Engineer: An arginine sits just past a hydrophobic stretch of helix on our target, a DUF2384 domain-containing protein from Xanthomonadaceae.

The target sequence is: MTSSPGVPDPTSILAMAAARRTELSRNWATAEDLGAGATEMRKSGQLLGVYLTDPQPHYRFPAWQFQQDGWPVAHFSEMLRIMRDHGGYLDKDRSPTGWSEVEWFLTPHVLLNGECPAEVLAHDPQAVLEAARIEFIEDGNAGGF

The starting 68-residue minibinder is: MSKKEKKILELLKKDPKSEDKNVLAGHYVKSFSKEELKDVANSEKKGDDAEHIEAFRKIALRELRRRR

Predicted starting complex, target first:
């Protein structure tokens, strides 16, 4: 996963991405596991689902978006809305995959003291929301180039 | 843009809706130096490639934000 000195082979990059996605999602619930309404909640921006093709096309739902009671963490739909409306996380694909959003949640963030948003969600969802607001709205409006 | 940056731009031009191409573009940008990311982020949105350059700028800027 470290950077390469040159431009790596596309086939190798795609294979590594597929393996990583399989490993990350292995224990994440499917829409069937979550039950009725999960697909509609994903489509409406209330849940984050990631698209997989193996063994057949389906979505899985990152575990860290849920509290122990089974509901999404506080402010989660607002975080997704901000990322999609302001951060360019709307996929251009006809079937958005969710994986770019997952990468944001899994990447250390300076506004969260180097923790990943996914690690912070359970105990401080407001901090994650504020980091998203600062990154995508405030910095974006100030000409974030 | 450098030869490497232009190669990634051409990737984005082929079929911007393909998830494979998004994975490739995202991966290539992660190997960029901060200087390369700034070069892409500051690229001029001109000519026939303006839409694709803007998409590439967004990818580069996202990576810069991730690193700070």
């Amino acid at each position: 996963m470290t950077s390469s000195p040159g431009v790596p082979d596309p086939t190798s990059i795609l294979a590594m991405a597929a393996a990583r996605r399989t490993e990350l999602s292995r224990n994440w619930a499917t829409a069937e596991d979550l039950g009725a309404g999960a697909t509609e909640m994903r489509k409406s921006g209330q849940l984050l689902g990631v698209y997989l093709t193996d063994p057949q096309p389906h979505y899985r739902f990152p575990a860290w978006q849920f509290q122990q009671d089974g509901w999404p963490v506080a402010h989660f739909s607002e975080m997704l809305r901000i990322m999609r409306d302001h951060g360019g996380y709307l996929d251009k694909d006809r079937s958005p995959t969710g994986w770019s959003e997952v990468e944001w949640f899994l990447t250390p963030h300076v506004l969260l003291n180097g923790e990943c948003p996914a690690e912070v969600l359970a105990h401080d969802p407001q901090a994650v929301l504020e980091a998203a607001r600062i990154e995508f709205i405030e910095d974006g409006n100030a000409g974030g180039f | 843009m450098s030869k490497k940056e232009k190669k990634i731009l051409e990737l984005l031009k082929k079929d911007p809706k393909s998830e494979d191409k998004n994975v490739l573009a995202g991966h290539y940008v992660k190997s960029f130096s901060k200087e390369e990311l700034k070069d892409v982020a500051n690229s001029e949105k001109k000519g026939d490639d303006a839409e694709h350059i803007e998409a590439f700028r967004k990818i580069a800027l996202r990576e810069l934000r991730r690193r700070r």

Analyst: All structures and outcomes here are computed predictions, untested by experiment. Each step mutates the parent, the best binder so far. Contact partners are always target residues.

Engineer: Aspartate 20 to tryptophan comes with arginine 68 to histidine. Asp20 rests on Leu14, and Arg68 pairs with Asp139. Stronger binder or weaker?

Analyst: Far weaker in prediction, with no reliable placement. Crowding at Leu14 or a lost salt bridge could be responsible.

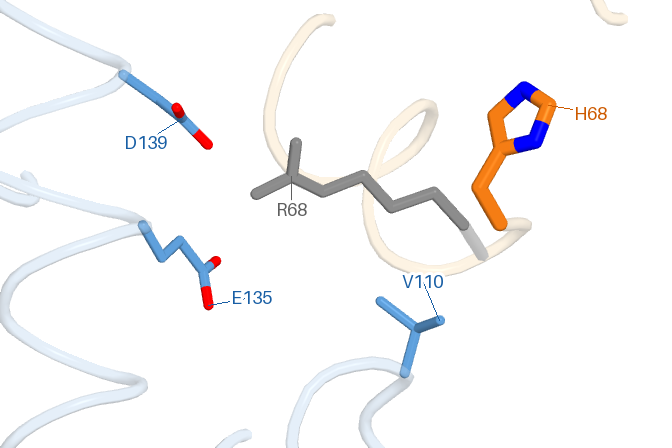
Arginine 68 to histidine, overlaid on the parent's pose, with the old side chain gray, the new orange, and target Val110, Glu135 and Asp139 blue. Here and below, any dashes link polar atoms that lie close in one sampled model; the text follows the consensus of the predictions, so the two can differ.

Engineer: Say we change glutamate 19 to valine and arginine 62 to tyrosine. Glu19 salt-bridges Arg21 and hydrogen-bonds Thr97, while Arg62 touches Tyr89. Gain, loss or no real change?

Analyst: A large predicted loss, leaving the pose uncertain. Valine can make neither polar bond, though both mutations may contribute.

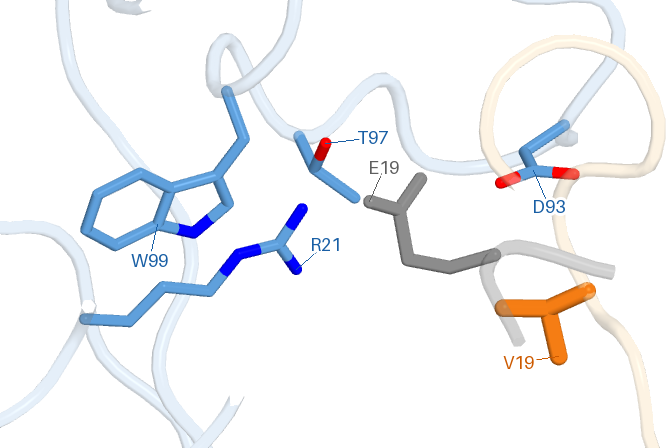
Glutamate 19 to valine, overlaid near target Arg21 and Thr97.

Engineer: Describe the affinity after lysine 7 to histidine and lysine 17 to glycine. These lysines graze Val7 and Asp93, respectively.

Analyst: Predicted affinity holds steady, and the parent stays. His7 has no stable partner, Gly17 brushes Asp91 and Arg94, and the binder shifts. Both lysines seem peripheral.

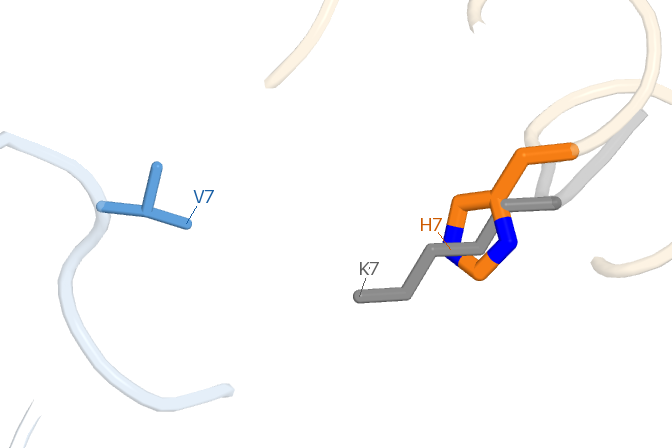
Lysine 7 to histidine beside target Val7.

Engineer: On helix 4, Leu61 touches Phe145 and Arg66 touches Thr107. Is the binder stronger or weaker with leucine 61 to glutamate and arginine 66 to glutamate?

Analyst: Predicted weaker, without a dependable pose. Adding two carboxylates near the target's acidic end may be unfavorable, but their effects aren't separated.

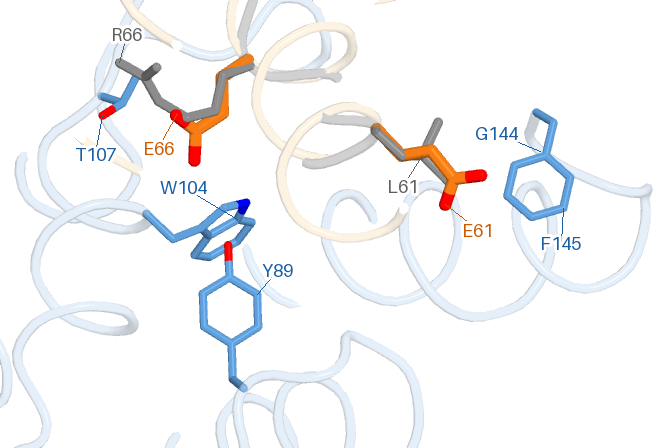
Leucine 61 to glutamate and arginine 66 to glutamate, overlaid near target Phe145 and Thr107.

Engineer: Take aspartate 15 to phenylalanine, at a loop position with no lasting contact, and leucine 61 to lysine, against Phe145. Gain or loss?

Analyst: A large predicted gain, making this the parent. Phe15 covers Pro10 and Leu14, Lys61 still meets Phe145, and the pose shifts. Burying that hydrophobic patch under a ring plausibly helps, though neither mutation is isolated.

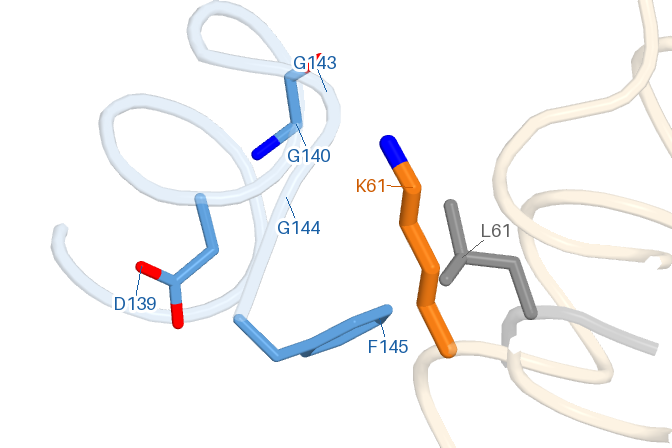
Leucine 61 to lysine near target Asp139 and Phe145.

Engineer: What happens to affinity with aspartate 20 to leucine, against Leu14, and lysine 61 to methionine, against Phe145?

Analyst: Predicted affinity falls sharply, and the docking becomes uncertain. The contacts don't explain it, since both replacements look suited to those nonpolar partners.

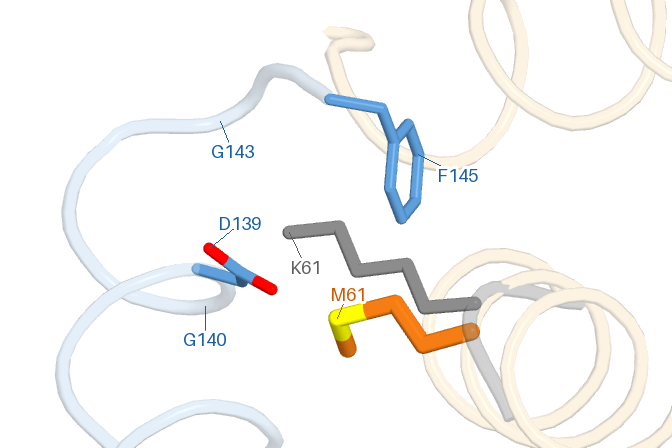
Lysine 61 to methionine, overlaid near target Asp139 and Phe145.

Engineer: Leu24 nestles among Pro10, Ile13 and Leu14. Lys58 lies along Gly87 and Gly88, hydrogen-bonding the His86 backbone. Stronger or weaker with leucine 24 to phenylalanine and lysine 58 to arginine?

Analyst: Much weaker as modelled, with no trustworthy arrangement. Either larger side chain might disturb a close fit.

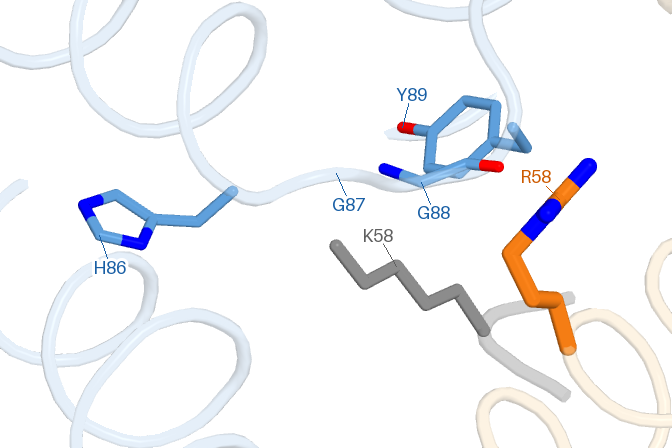
Lysine 58 to arginine beside target His86, Gly87 and Gly88.

Engineer: Suppose we change glutamate 19 to aspartate and arginine 65 to lysine. Glu19 holds Arg21 and Thr97, while Arg65 touches His109 and Glu135 and pairs with Asp139. Gain, loss or neither?

Analyst: A predicted gain, and both carry forward. Asp19 keeps the salt bridge and hydrogen bond, Lys65 pairs with Asp139, and binder Arg62 picks up Glu135 and Phe136. Smaller side chains with the same charges may seat better.

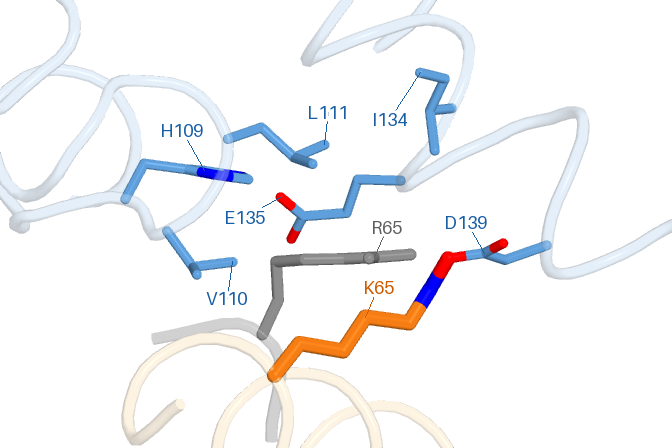
Arginine 65 to lysine near target His109, Glu135 and Asp139.

Engineer: Describe the effect of aspartate 19 to threonine, at that Arg21 bridge, with alanine 55 to leucine, against Tyr89 and Leu90.

Analyst: Predicted affinity drops steeply. Thr19 touches Thr97 but makes neither polar bond, and Leu55 finds no regular partner. The missing charge is a likely contributor.

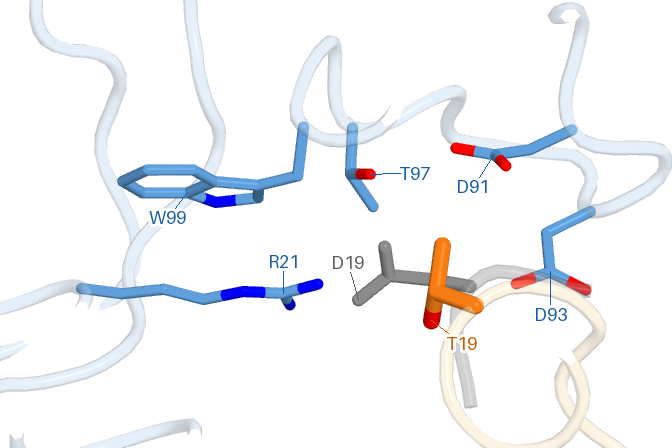
Aspartate 19 to threonine near target Arg21 and Thr97.

Engineer: Stronger or weaker with lysine 7 to threonine, which skims Val7, and aspartate 19 to glutamine, facing Arg21 and Thr97?

Analyst: Weaker, by prediction. Thr7 holds no contact, Gln19 merely rests on Thr97, and the shifted binder loses packing around Tyr89. A neutral amide apparently cannot replace the carboxylate.

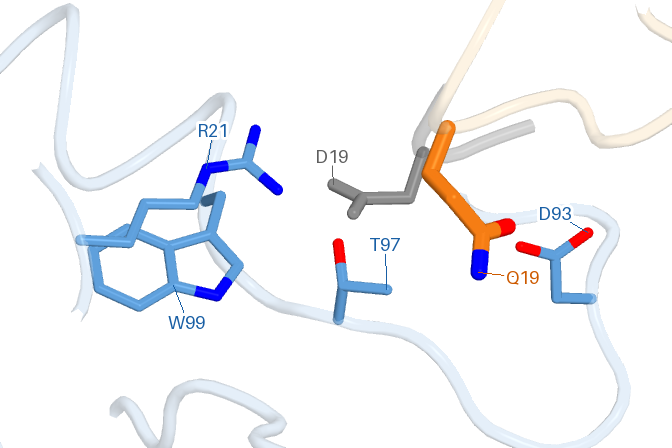
Aspartate 19 to glutamine near target Arg21 and Thr97.

Engineer: Ser18 hydrogen-bonds the Leu90 backbone and touches Asp91, while Lys30 has no settled partner. Gain or loss from serine 18 to tyrosine and lysine 30 to arginine?

Analyst: A large computed loss, with the placement unresolved. Tyrosine may be too bulky so close to that target loop.

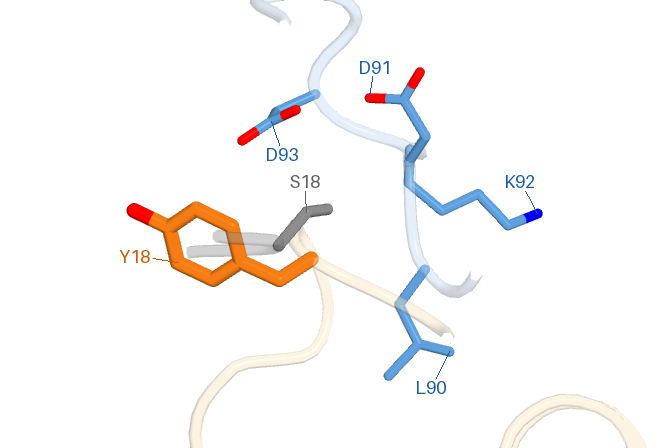
Serine 18 to tyrosine, overlaid near target Leu90 and Asp91.

Engineer: How does affinity respond to aspartate 19 to asparagine and tyrosine 28 to valine? Asp19 bridges to Arg21. Tyr28 lies across Val7, Pro8 and Ile13, hydrogen-bonding the Pro8 backbone.

Analyst: Predicted affinity plunges, and no convincing complex forms. One mutation removes a charge and the other a ring with its hydroxyl, so either could be costly.

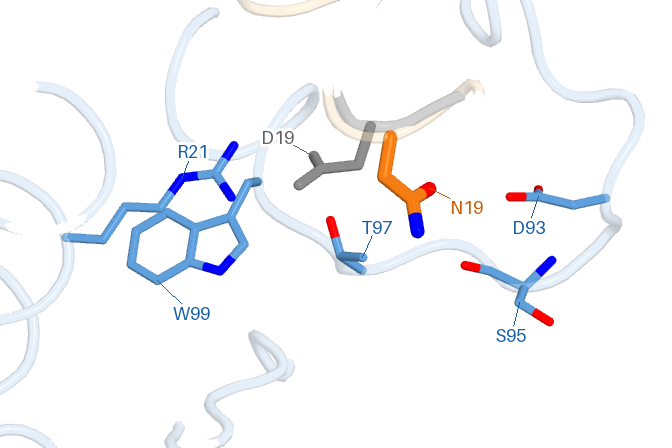
Aspartate 19 to asparagine, overlaid near target Arg21 and Thr97.

Engineer: His27 leans on Ile13, and Ile59 on Tyr89. Do histidine 27 to glutamine and isoleucine 59 to glycine make a stronger binder or a weaker one?

Analyst: Neither; predicted binding is about equal, so the parent stays. Gln27 still meets Ile13. Gly59 loses Tyr89, but the pose moves and binder Lys58 reaches that ring, perhaps compensating.

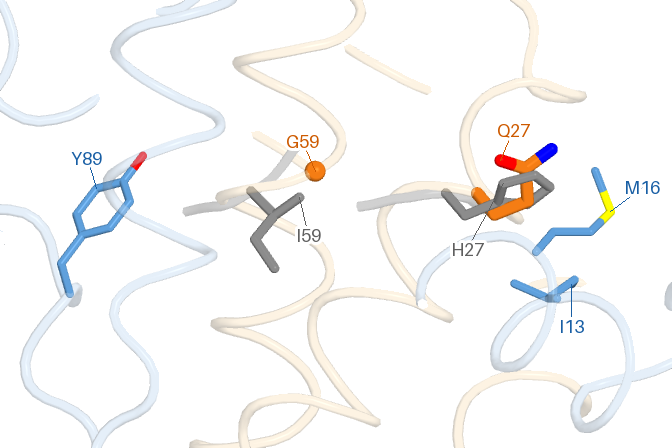
Histidine 27 to glutamine and isoleucine 59 to glycine near target Ile13 and Tyr89.

Engineer: Say we change phenylalanine 15 to glycine, over Pro10 and Leu14, and lysine 65 to arginine, at the Asp139 bridge. Gain or loss?

Analyst: A heavy predicted loss. Gly15 leaves the patch, and Arg65 touches Glu135 without bridging to Asp139. Lost hydrophobic cover probably matters, though the bridge may too.

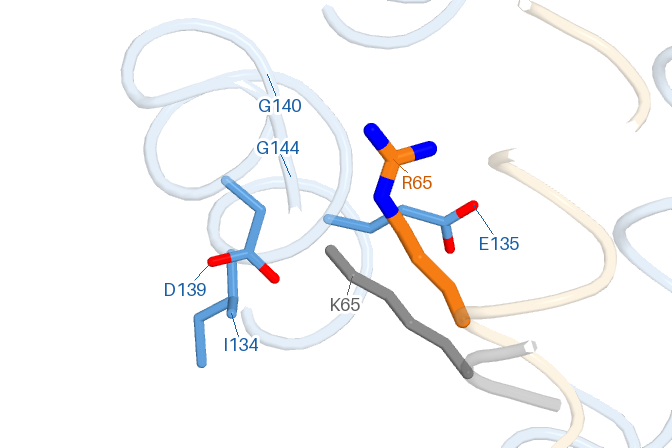
Lysine 65 to arginine near target Glu135 and Asp139.

Engineer: Describe the effect of phenylalanine 15 to leucine, on the same patch, with arginine 62 to glutamate. Arg62 contacts Tyr89 and Phe136 and pairs with Glu135.

Analyst: Predicted affinity falls a long way. Leu15 hardly reaches Leu14, and Glu62 hydrogen-bonds Tyr89 but sits near negative Glu135. Poorer packing and repulsion could both contribute.

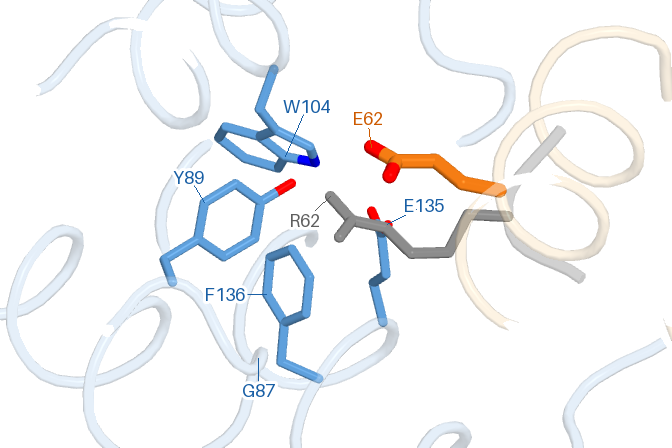
Arginine 62 to glutamate near target Tyr89, Glu135 and Phe136.

Engineer: This step is aspartate 19 to threonine alone, at Arg21 and Thr97. Stronger or weaker?

Analyst: Far weaker in prediction, with no clear binding position. This mutation is enough by itself, supporting the idea that Arg21 needs an acidic partner.

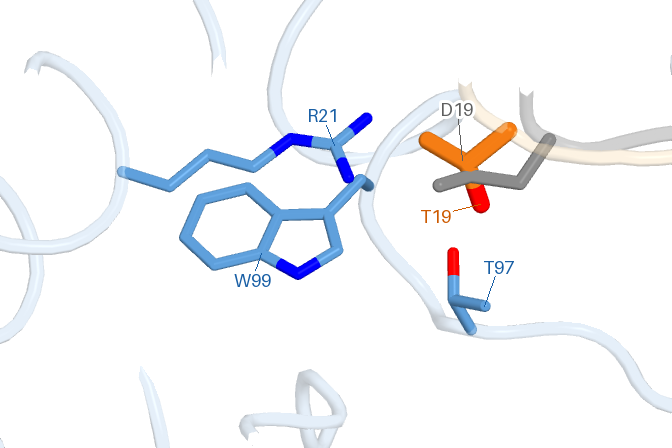
Aspartate 19 to threonine, overlaid near target Arg21, Thr97 and Trp99.

Engineer: And lysine 7 to glycine alone, where the lysine brushes Val7? Gain, loss or no real change?

Analyst: No real change is predicted, and the parent stays. Gly7 makes no lasting contact. Binder Lys65 also loses its Asp139 bridge, suggesting that pairing is dispensable.

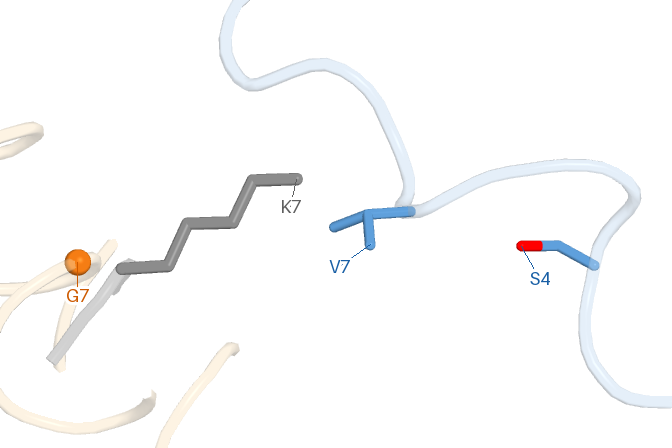
Lysine 7 to glycine near target Ser4 and Val7.

Engineer: What about affinity after lysine 4 to asparagine and leucine 24 to asparagine? Lys4 has no consistent partner, while Leu24 contacts Pro10, Ile13 and Leu14.

Analyst: Predicted affinity falls sharply, leaving the pose in doubt. The likelier cause is Asn24, since a polar amide is costly to bury against hydrocarbon.

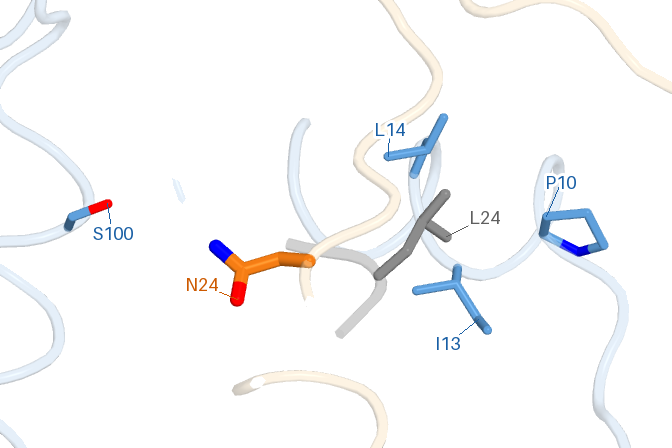
Leucine 24 to asparagine, overlaid near target Pro10, Ile13 and Leu14.

Engineer: Arg66 now touches Thr107 and salt-bridges Glu135. Is the binder stronger or weaker with arginine 66 to glutamate alone?

Analyst: Predicted stronger, and it becomes the parent. Glu66 keeps Thr107 without the bridge. The binder shifts, shedding some Tyr89 packing, while its Asn22 hydrogen-bonds Ser100 and its Lys58 the Gly88 backbone. Those bonds may outweigh the losses. The earlier setback with this mutation could reflect the accompanying Glu61 or the different parent.

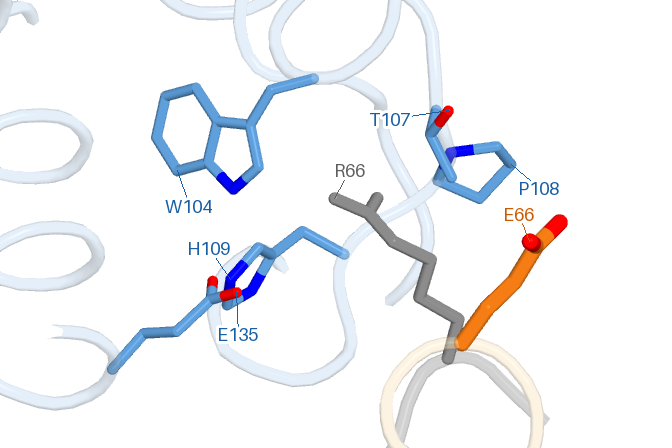
Arginine 66 to glutamate near target Thr107 and Glu135.

Engineer: Which design is best overall?

Analyst: That one, predicted to bind far better than the start. It carries Phe15, Asp19, Lys61, Lys65 and Glu66: MSKKEKKILELLKKFPKSDDKNVLAGHYVKSFSKEELKDVANSEKKGDDAEHIEAFRKIAKRELKERR

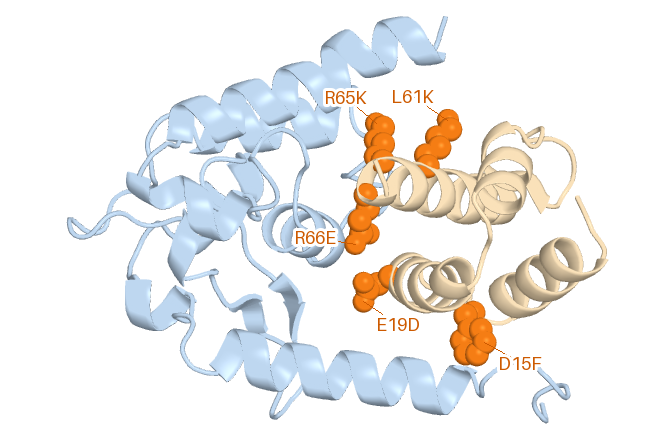
The final complex, with the target pale blue, the binder pale orange and side chains that differ from the start as orange spheres.

Engineer: So what does this target want from a binder?

Analyst: The predictions favor a carboxylate at binder position 19, facing target Arg21 and Thr97, with aspartate in the best design. They also favor hydrophobic cover over target Pro10, Ile13 and Leu14, supplied by binder Phe15, Val23, Leu24 and Tyr28. That tyrosine adds a hydrogen bond to the target backbone.

Helix 4 appears more adaptable. Its Lys58 and Arg62 donate hydrogen bonds near target Gly88 and Tyr89, while its Lys65 and Glu66 rest on Glu135 and Thr107. Salt bridges at the end of that helix seem optional.

The clearest thing to avoid is a neutral residue at position 19. Paired mutations also argue, less firmly, against shrinking binder Phe15, adding bulk at 18 or 20, making 24 polar or aromatic, and placing an acid at 62 beside target Glu135.